A tryptophan sits on one strand of this site, among tyrosines, a helix-borne phenylalanine and scattered charges. The target is a putative restriction endonuclease domain-containing protein from Chondromyces apiculatus DSM 436, and the binder is a nanobody, numbered sequentially along its chain.

Target sequence: MGDPAKKRATYADLEAVPEHLVAELSAGVGHTFPRPASPQCRAAGRLCMTVGPPFDMGSGGPGGWHIYVEPELHLGEDVLVPDLAGWRRERGPQMPRAPFFTLPPDWVCEFLSRSMVAEDFYRKVSVYEAAGVTWLWYIEPTMQALDVYHLGPQKRWTLQMRIQDVTTVRAPPFDAVALDLTALWEGLADEAPGGG

Starting binder: QVQLQESGGGLVQAGGSLRLSCAASAASLDDADNGWYRQAPGKERAAAAAANRHGSTYAADSVKGRFTISRDNAKNTVYLQMNSLKPEDTAVYYCAAFYLDDDFRRYWGQGTQVTVSS

Predicted complex (target, then binder):
């Protein structure tokens, strides 16, 4: 039982959020975030351009994936919008016509931003665990860092890889190809630091 | 088992300052993400400030520029410097440590009361 004075948030409450904000729902609570600043937005686009060709399109790699930018995921009663997500093709061979996905992805990627507290990431991890997402990338652009987590058979997350100042990497689940992540960090060094 | 002990709370007049301390035992805070969370009467616990294991920091909009999180690795202690306190900062403040290496284990302190009088 939650706070008796507080009504549980619903998807309709998310639809009322202004379009310039990203809205999510977990454990009956709505969360809003500003859209990423243009350098972070470019980093996510560059990651999509790096992973997409070999793993979505089969160009220079094995294919076998569908890769999406900011897909809206409806995971039970929770609604999350990761920066990127991927499905193996045999689980979802057709692009859905709906504006959201109810099939949990096999891979999600979250970029740390100044608008997202660390607890938001840990809260999302619990939702991804319950939904059966098996691969999670956590990227911190200011440190040029990549963490790779795998959800094992006992629903325990384990850190597979932690790299700072990353350039070229074979990172699960995309380890069939050496990915050049150098382009992700272009322009981030030119961004003026915010206060705090 | 990691244990966190907060100190430094109390009563302070608006405009004043406090420094909260959180000493950890049984594990190093170097390997953790740290946060200070607060729960005002009738509200849910919410993050006030956080520092990740890479040294990046975060502060909620309501406290940005007034609260600063820091760590002293030699003392295995995390701090929250709270300046320009307002009555709306009145809450129980909790220290947290999050260990990402194994199943995202989370530890909480017992909380310390901060009361800001007008």
């Amino acid at each position: 039982m939650g706070d008796p004075a507080k009504k549980r948030a619903t998807y309709a409450d998310l639809e009322a959020v202004p379009e310039h904000l990203v809205a999510e729902l977990s454990a009956g609570v709505g969360h809003t975030f500003p859209r990423p600043a243009s350098p972070q937005c470019r980093a996510a686009g560059r990651l999509c351009m790096t992973v997409g060709p070999p793993f979505d399109m089969g160009s220079g790699g094995p294919g076998g994936w569908h890769i999406y930018v900011e897909p809206e995921l409806h995971l039970g009663e929770d609604v999350l919008v990761p920066d990127l997500a991927g499905w193996r093709r045999e689980r979802g061979p057709q692009m859905p016509r709906a504006p959201f996905f109810t099939l949990p992805p096999d891979w999600v990627c979250e970029f740390l931003s100044r608008s997202m507290v660390a607890e938001d990431f840990y809260r999302k991890v619990s939702v991804y665990e319950a939904a059966g997402v098996t691969w999670l990338w956590y990227i911190e652009p200011t440190m040029q860092a990549l963490d790779v987590y795998h959800l094992g058979p006992q629903k325990r997350w384990t850190l597979q890889m932690r790299i700072q100042d990353v350039t070229t990497v074979r990172a699960p689940p995309f380890d069939a190809v050496a990915l050049d992540l150098t382009a992700l960090w272009e322009g981030l060094a030119d961004e003026a630091p915010g206060g705090g | 088992q990691v244990q966190l002990q907060e100190s430094g709370g109390g009563l302070v007049q608006a405009g004043g300052s406090l420094r909260l301390s959180c000493a950890a035992s049984a594990a190093s805070l170097d390997d953790a993400d740290n946060g200070w969370y607060r729960q005002a009467p009738g509200k849910e616990r919410a993050a006030a400030a956080a520092a990740n294991r890479h040294g990046s920091t975060y502060a909620a909009d309501s406290v940005k520029g007034r609260f600063t999180i820091s760590r002293d690795n030699a003392k295995n202690t995390v701090y929250l410097q709270m300046n320009s306190l307002k009555p709306e900062d009145t809450a129980v403040y909790y220290c947290a440590a999050f260990y990402l290496d194994d199943d995202f284990r989370r530890y909480w302190g017992q909380g310390t009361q901060v009361t800001v009088s007008s």

Every structure and binding verdict here comes from computation, not measurement. Each design mutates the template, meaning the best binder so far. Mutated residues belong to the binder, and the residues they touch belong to the target.

## Design 1

Asp33 grazes Ala118, Phe98 rests on Glu119 and Tyr122, and Phe104 meets Phe121, Tyr122, Val125, Tyr149 and Trp157. What would you anticipate for binding with D33F, F98L and F104I?

Prediction: A decline. No reliable complex emerges, and no single mutation can be blamed.

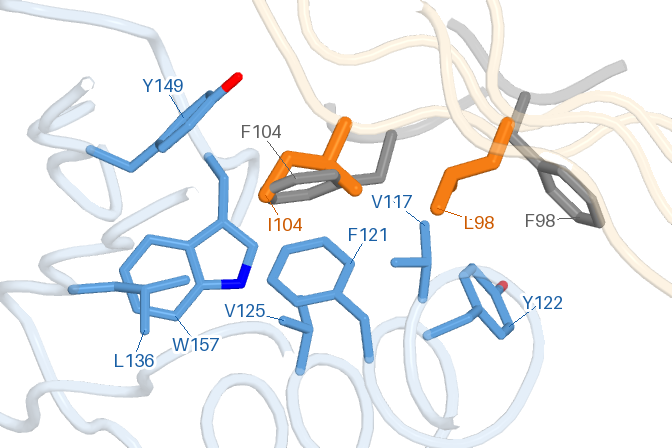
F104I and F98L near target Phe121, Tyr122 and Trp157, with old side chains gray, new ones orange and target residues blue. Throughout, dashed lines are the polar contacts of just the one model drawn; the description keeps to bonds found in a majority of the models.

## Design 2

Arg53 pairs with Asp147 beside Arg162, Phe104 occupies the aromatic patch, and Arg105 has no lasting partner. Is binding gained or reduced with R53M, F104L and R105E?

Prediction: Reduced. The binder's placement becomes uncertain. Losing the Asp147 salt bridge may contribute.

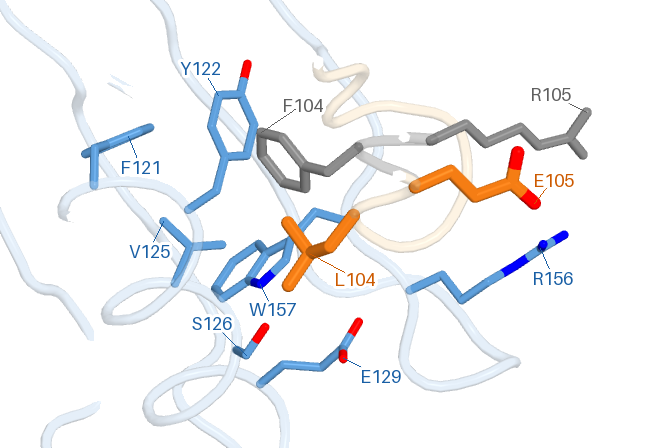
F104L and R105E near target Phe121, Tyr122 and Trp157.

## Design 3

F98L alone replaces the CDR3 ring lying against Glu119 and Tyr122. Is binding tighter, looser or the same?

Prediction: Looser. With no dependable pose the cause is unclear, but this mutation could by itself account for design 1.

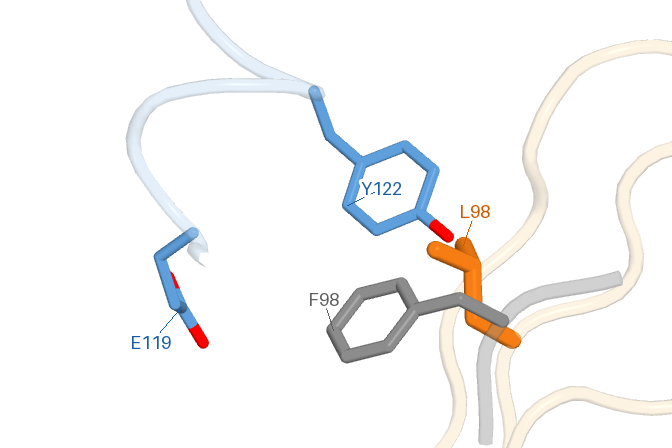
F98L beside target Glu119 and Tyr122.

## Design 4

D101E lengthens the CDR3 acid that pairs with Arg162. Which binds more tightly, variant or template?

Prediction: The template. The variant finds no convincing placement despite keeping its charge, so the extra length may fit poorly.

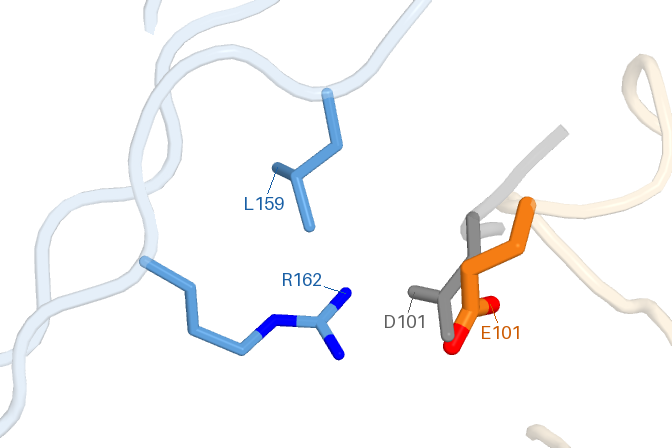
D101E laid onto the template's pose, near target Leu159 and Arg162.

## Design 5

His54 touches Glu140 and Met143 and hydrogen-bonds to Gln164, Phe98 meets Glu119 and Tyr122, and Asp101 pairs with Arg162. Would H54F, F98L and D101N make it bind any differently?

Prediction: Yes, more weakly. The complex is again uncertain. F98L already hurts alone, so this says little about its companions.

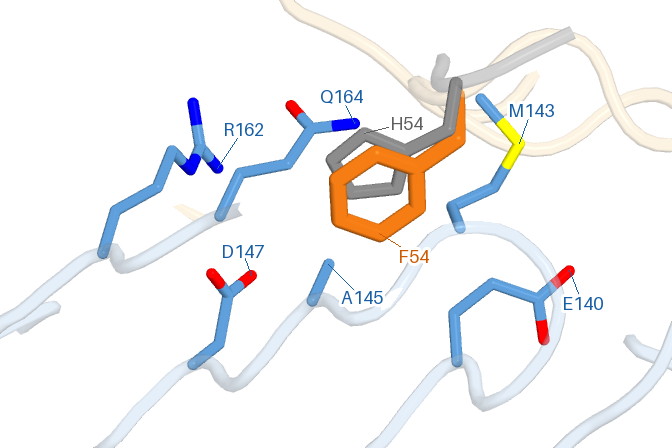
H54F near target Glu140, Met143 and Gln164.

## Design 6

Asn52 hydrogen-bonds to Glu140, while Phe98 and Phe104 both lean on Tyr122. What happens to binding with N52T, F98V and F104I?

Prediction: A large improvement. Thr52 keeps the hydrogen bond and adds Leu112, Val98 touches Ala118 and Tyr122, and Ile104 retains its predecessor's partners. Binder Tyr37 gains a bond to the Glu119 backbone, though binder Asp103 loses its backbone bond to Trp157. Compact, branched side chains may seat the binder better, but the credit is shared. All three mutations enter the template.

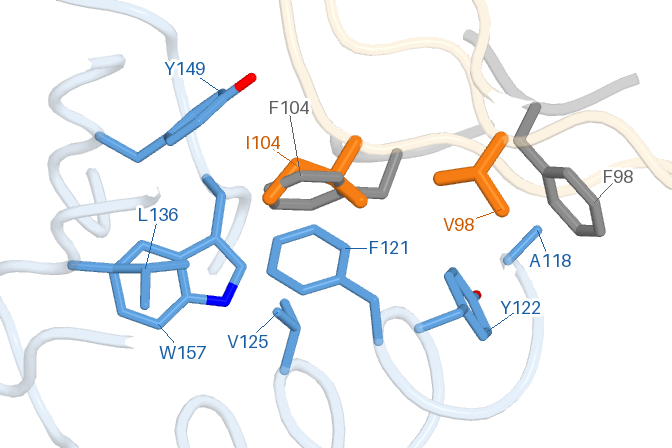
F104I and F98V among target Ala118, Phe121, Tyr122 and Trp157.

## Design 7

Asp102 bonds backbone to backbone with Leu159. Is binding gained or reduced with D102Y?

Prediction: Reduced. Tyr102 lies against Arg156 instead, the pose moves, and binder Tyr37 loses Glu119. The ring seemingly draws CDR3 away from its strand pairing.

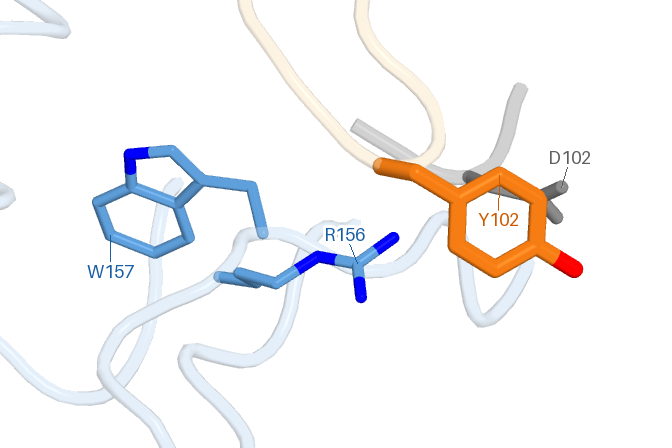
D102Y near target Arg156 and Trp157, with the old binder laid onto the new pose.

## Design 8

Tyr58 touches Val117, Leu100 meets Phe121 and Tyr138, and Ile104 fills the aromatic patch. What is your verdict on Y58R, L100R and I104D: tighter, looser or the same?

Prediction: Far looser. No credible pose remains. Each mutation puts charge against nonpolar surface, where shedding water is probably costly.

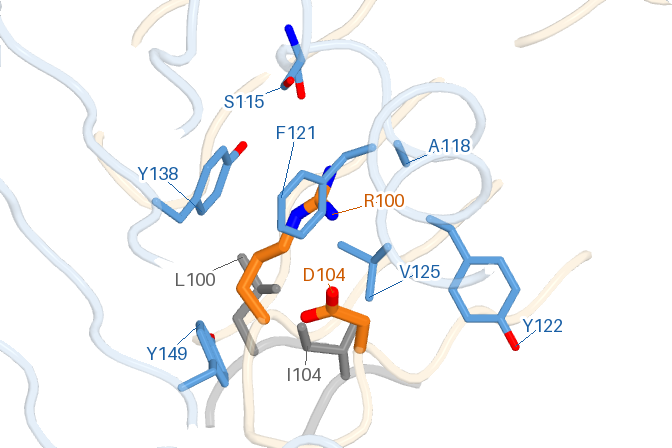
L100R and I104D laid onto the template's pose, near target Phe121, Tyr122 and Tyr138.

## Design 9

Asp33, in CDR1, now hydrogen-bonds to Tyr138. Which binds more tightly, the D33N variant or the template?

Prediction: The variant, by a wide margin. Asn33 keeps Tyr138, nestles against Val117 and hydrogen-bonds to its backbone. An amide can donate a hydrogen bond where a carboxylate cannot, and is easier to bury, which likely explains the gain. D33N is carried forward.

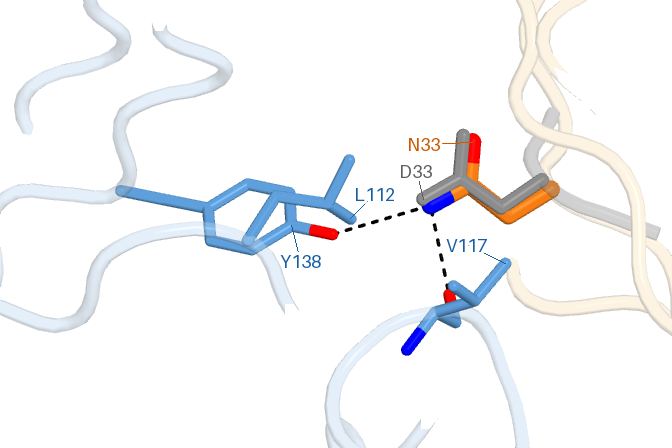
D33N with target Leu112, Val117 and Tyr138.

## Design 10

His54 touches Glu140 and Met143, Tyr58 covers Leu112, Arg114 and Val117, and Arg106 pairs with Glu119 beside Tyr122. Would H54F, Y58F and R106L change binding?

Prediction: Yes, it strengthens. Phe54 adds Ala145 and Gln164, Phe58 adds Ser113 and Gly196, and Leu106 keeps both neighbors without the salt bridge. Broader nonpolar contact plausibly helps, though no mutation is isolated. All three join the template.

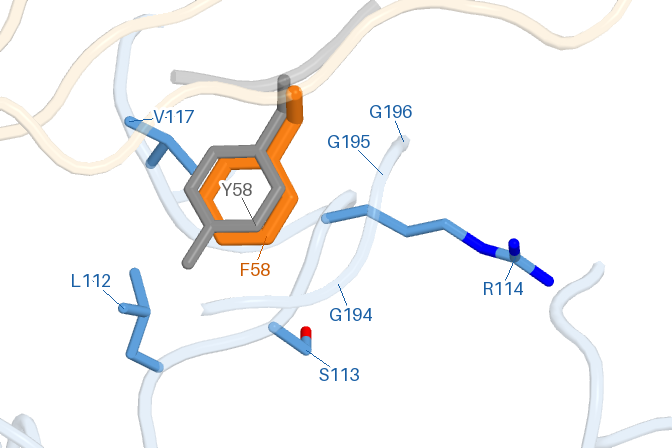
Y58F against target Leu112, Ser113, Arg114, Val117 and Gly196.

## Design 11

Ala51 brushes Val117, Arg53 pairs with Asp147, and Phe58 spans Leu112, Arg114 and Val117. What would you expect for binding from A51S, R53K and F58G?

Prediction: A steep decline. Lys53 preserves the salt bridge, but Ser51 has no lasting partner and Gly58 only skims Arg114. The missing ring is the likeliest cause.

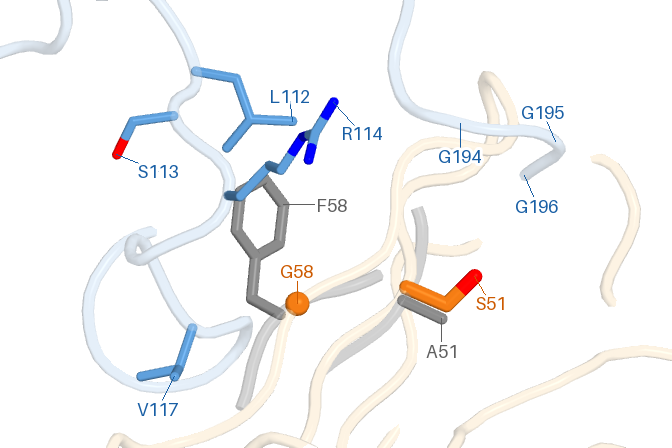
F58G and A51S near target Leu112, Arg114 and Val117.

## Design 12

Asn33 bonds to Val117 and Tyr138, Phe58 covers the surface around Arg114, and Ala59 grazes Gly196. Is binding gained or reduced with N33L, F58L and A59L?

Prediction: Greatly reduced. Leu33 touches Phe121 and Tyr138 without hydrogen bonds, Leu58 retains only Arg114, and Leu59 finds no partner. Leucine apparently replaces neither the amide nor the broad ring.

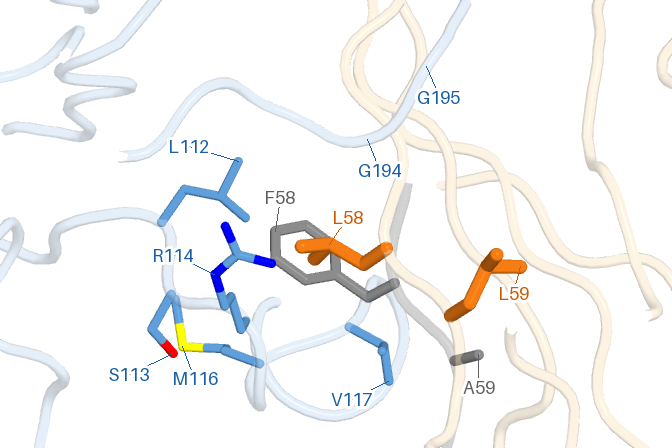
F58L and A59L near target Leu112, Arg114 and Val117.

## Design 13

Ser28 has no regular partner, Asp31 pairs with Arg162, and Asp101 now only brushes Leu159 and Arg162. Is binding tighter, looser or the same with S28I, D31L and D101G?

Prediction: About the same, so the template stays. Ile28 remains free, Leu31 gives up the salt bridge, and the Gly101 backbone bonds to Tyr149. These changes may be minor or may cancel.

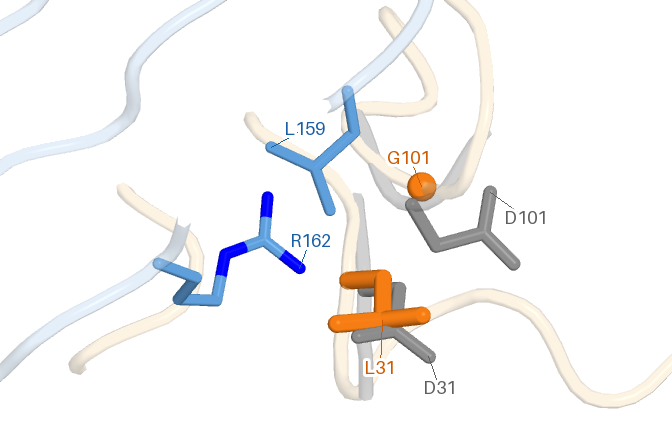
D101G and D31L near target Leu159 and Arg162.

## Design 14

Asp31 pairs with Arg162, Ser56 hydrogen-bonds to Glu140, and Ala59 skims Gly196. Which binds more tightly, the template or a variant with D31F, S56N and A59G?

Prediction: Neither; they look equivalent, and the template stays. Phe31 only grazes Arg162, Asn56 touches Pro193, and the Gly59 backbone bonds to Arg114. The Asp31 salt bridge again seems dispensable, and the lost Glu140 bonds from binder positions 52 and 56 may be offset.

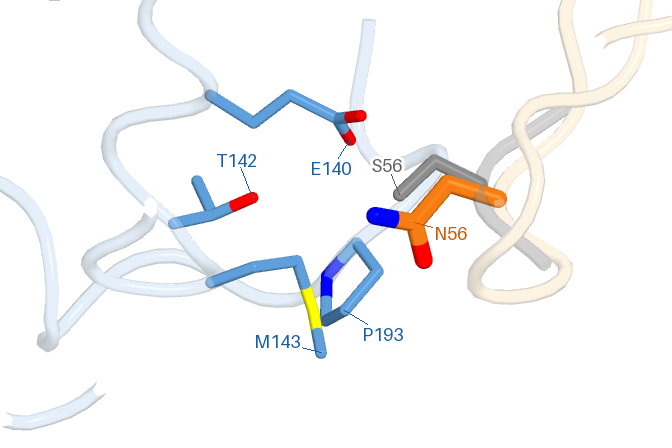
S56N near target Glu140, Met143 and Pro193.

## Design 15

Asn33 bonds to Val117 and Tyr138, Thr52 meets Leu112 and Glu140, and Leu100 touches Phe121 while its backbone bonds to Tyr149 and Arg162. Would N33V, T52F and L100Y alter binding?

Prediction: Yes, it weakens sharply. No trustworthy complex appears. Valine cannot make the amide's bonds, and the added rings may crowd the interface.

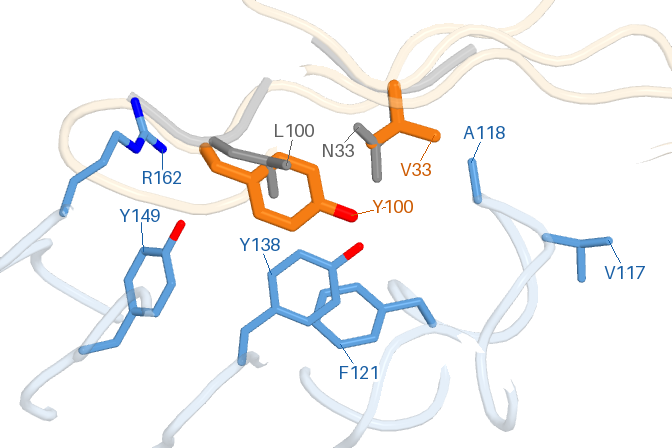
L100Y and N33V near target Val117, Phe121 and Tyr138.

## Design 16

Asn33 holds Val117 and Tyr138, Phe54 covers Met143 and its neighbors, and Leu100 rests on Phe121. How would binding fare with N33A, F54G and L100V?

Prediction: A large decline. Ala33 just brushes Ala118, Gly54 offers only a backbone bond to Glu140, and Val100 trades Phe121 for Tyr138. The smaller side chains probably sacrifice too much packing and hydrogen bonding.

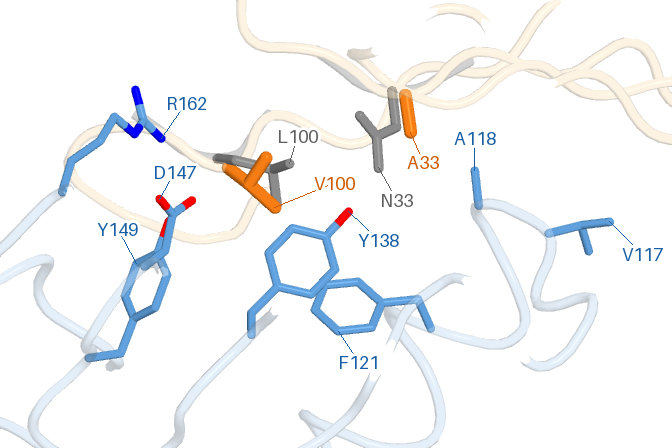
L100V and N33A near target Val117, Phe121 and Tyr138.

## Design 17

Val98 sits against Ala118. Is binding gained or reduced with V98E?

Prediction: Severely reduced. The binder has no settled placement, perhaps because the new acid would be buried near target Glu119.

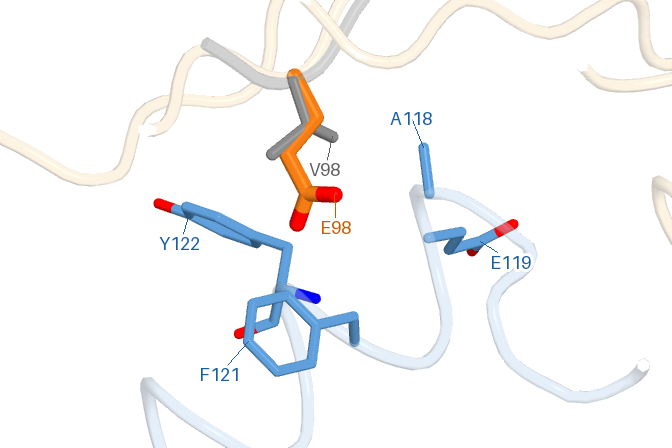
V98E near target Ala118, Glu119 and Tyr122.

## What the target wants

Design 10 is the best overall, predicted to bind far better than the start. It carries D33N, N52T, H54F, Y58F, F98V, F104I and R106L.

Final binder: QVQLQESGGGLVQAGGSLRLSCAASAASLDDANNGWYRQAPGKERAAAAAATRFGSTFAADSVKGRFTISRDNAKNTVYLQMNSLKPEDTAVYYCAAVYLDDDIRLYWGQGTQVTVSS

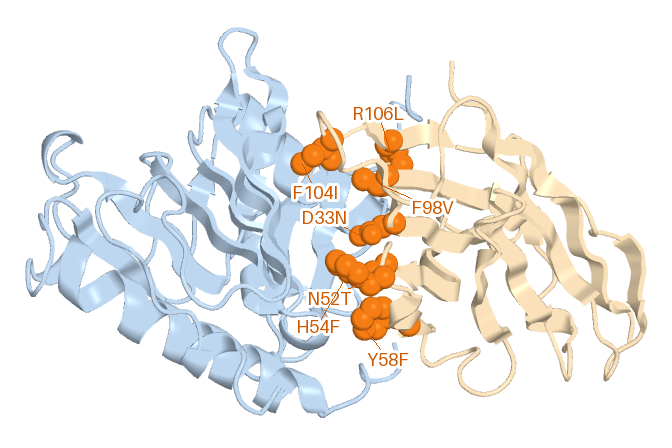
The final complex, with the target pale blue, the binder pale orange and the side chains that differ from the start as orange spheres.

The predictions favor an amide at binder position 33, bonding to target Tyr138 and the Val117 backbone; this is the clearest single gain. On evidence from combined mutations, they favor nonpolar CDR3 side chains: Val98 against target Ala118, Leu100 against Phe121, Ile104 in the patch around Tyr122 and Trp157, and Leu106 beside Glu119. In CDR2, they favor a small polar Thr52 by target Leu112 and Glu140, with rings at 54 over Met143 and at 58 over Val117.

The best design also keeps binder Arg53 and Asp103 paired with target Asp147 and Arg156, while binder positions 28 and 31 appear tolerant. The predictions argue against charge at binder positions 98, 100 and 104, leucine at 98, tyrosine at 102, nonpolar replacements for Asn33, and shrinking the rings at 54 and 58.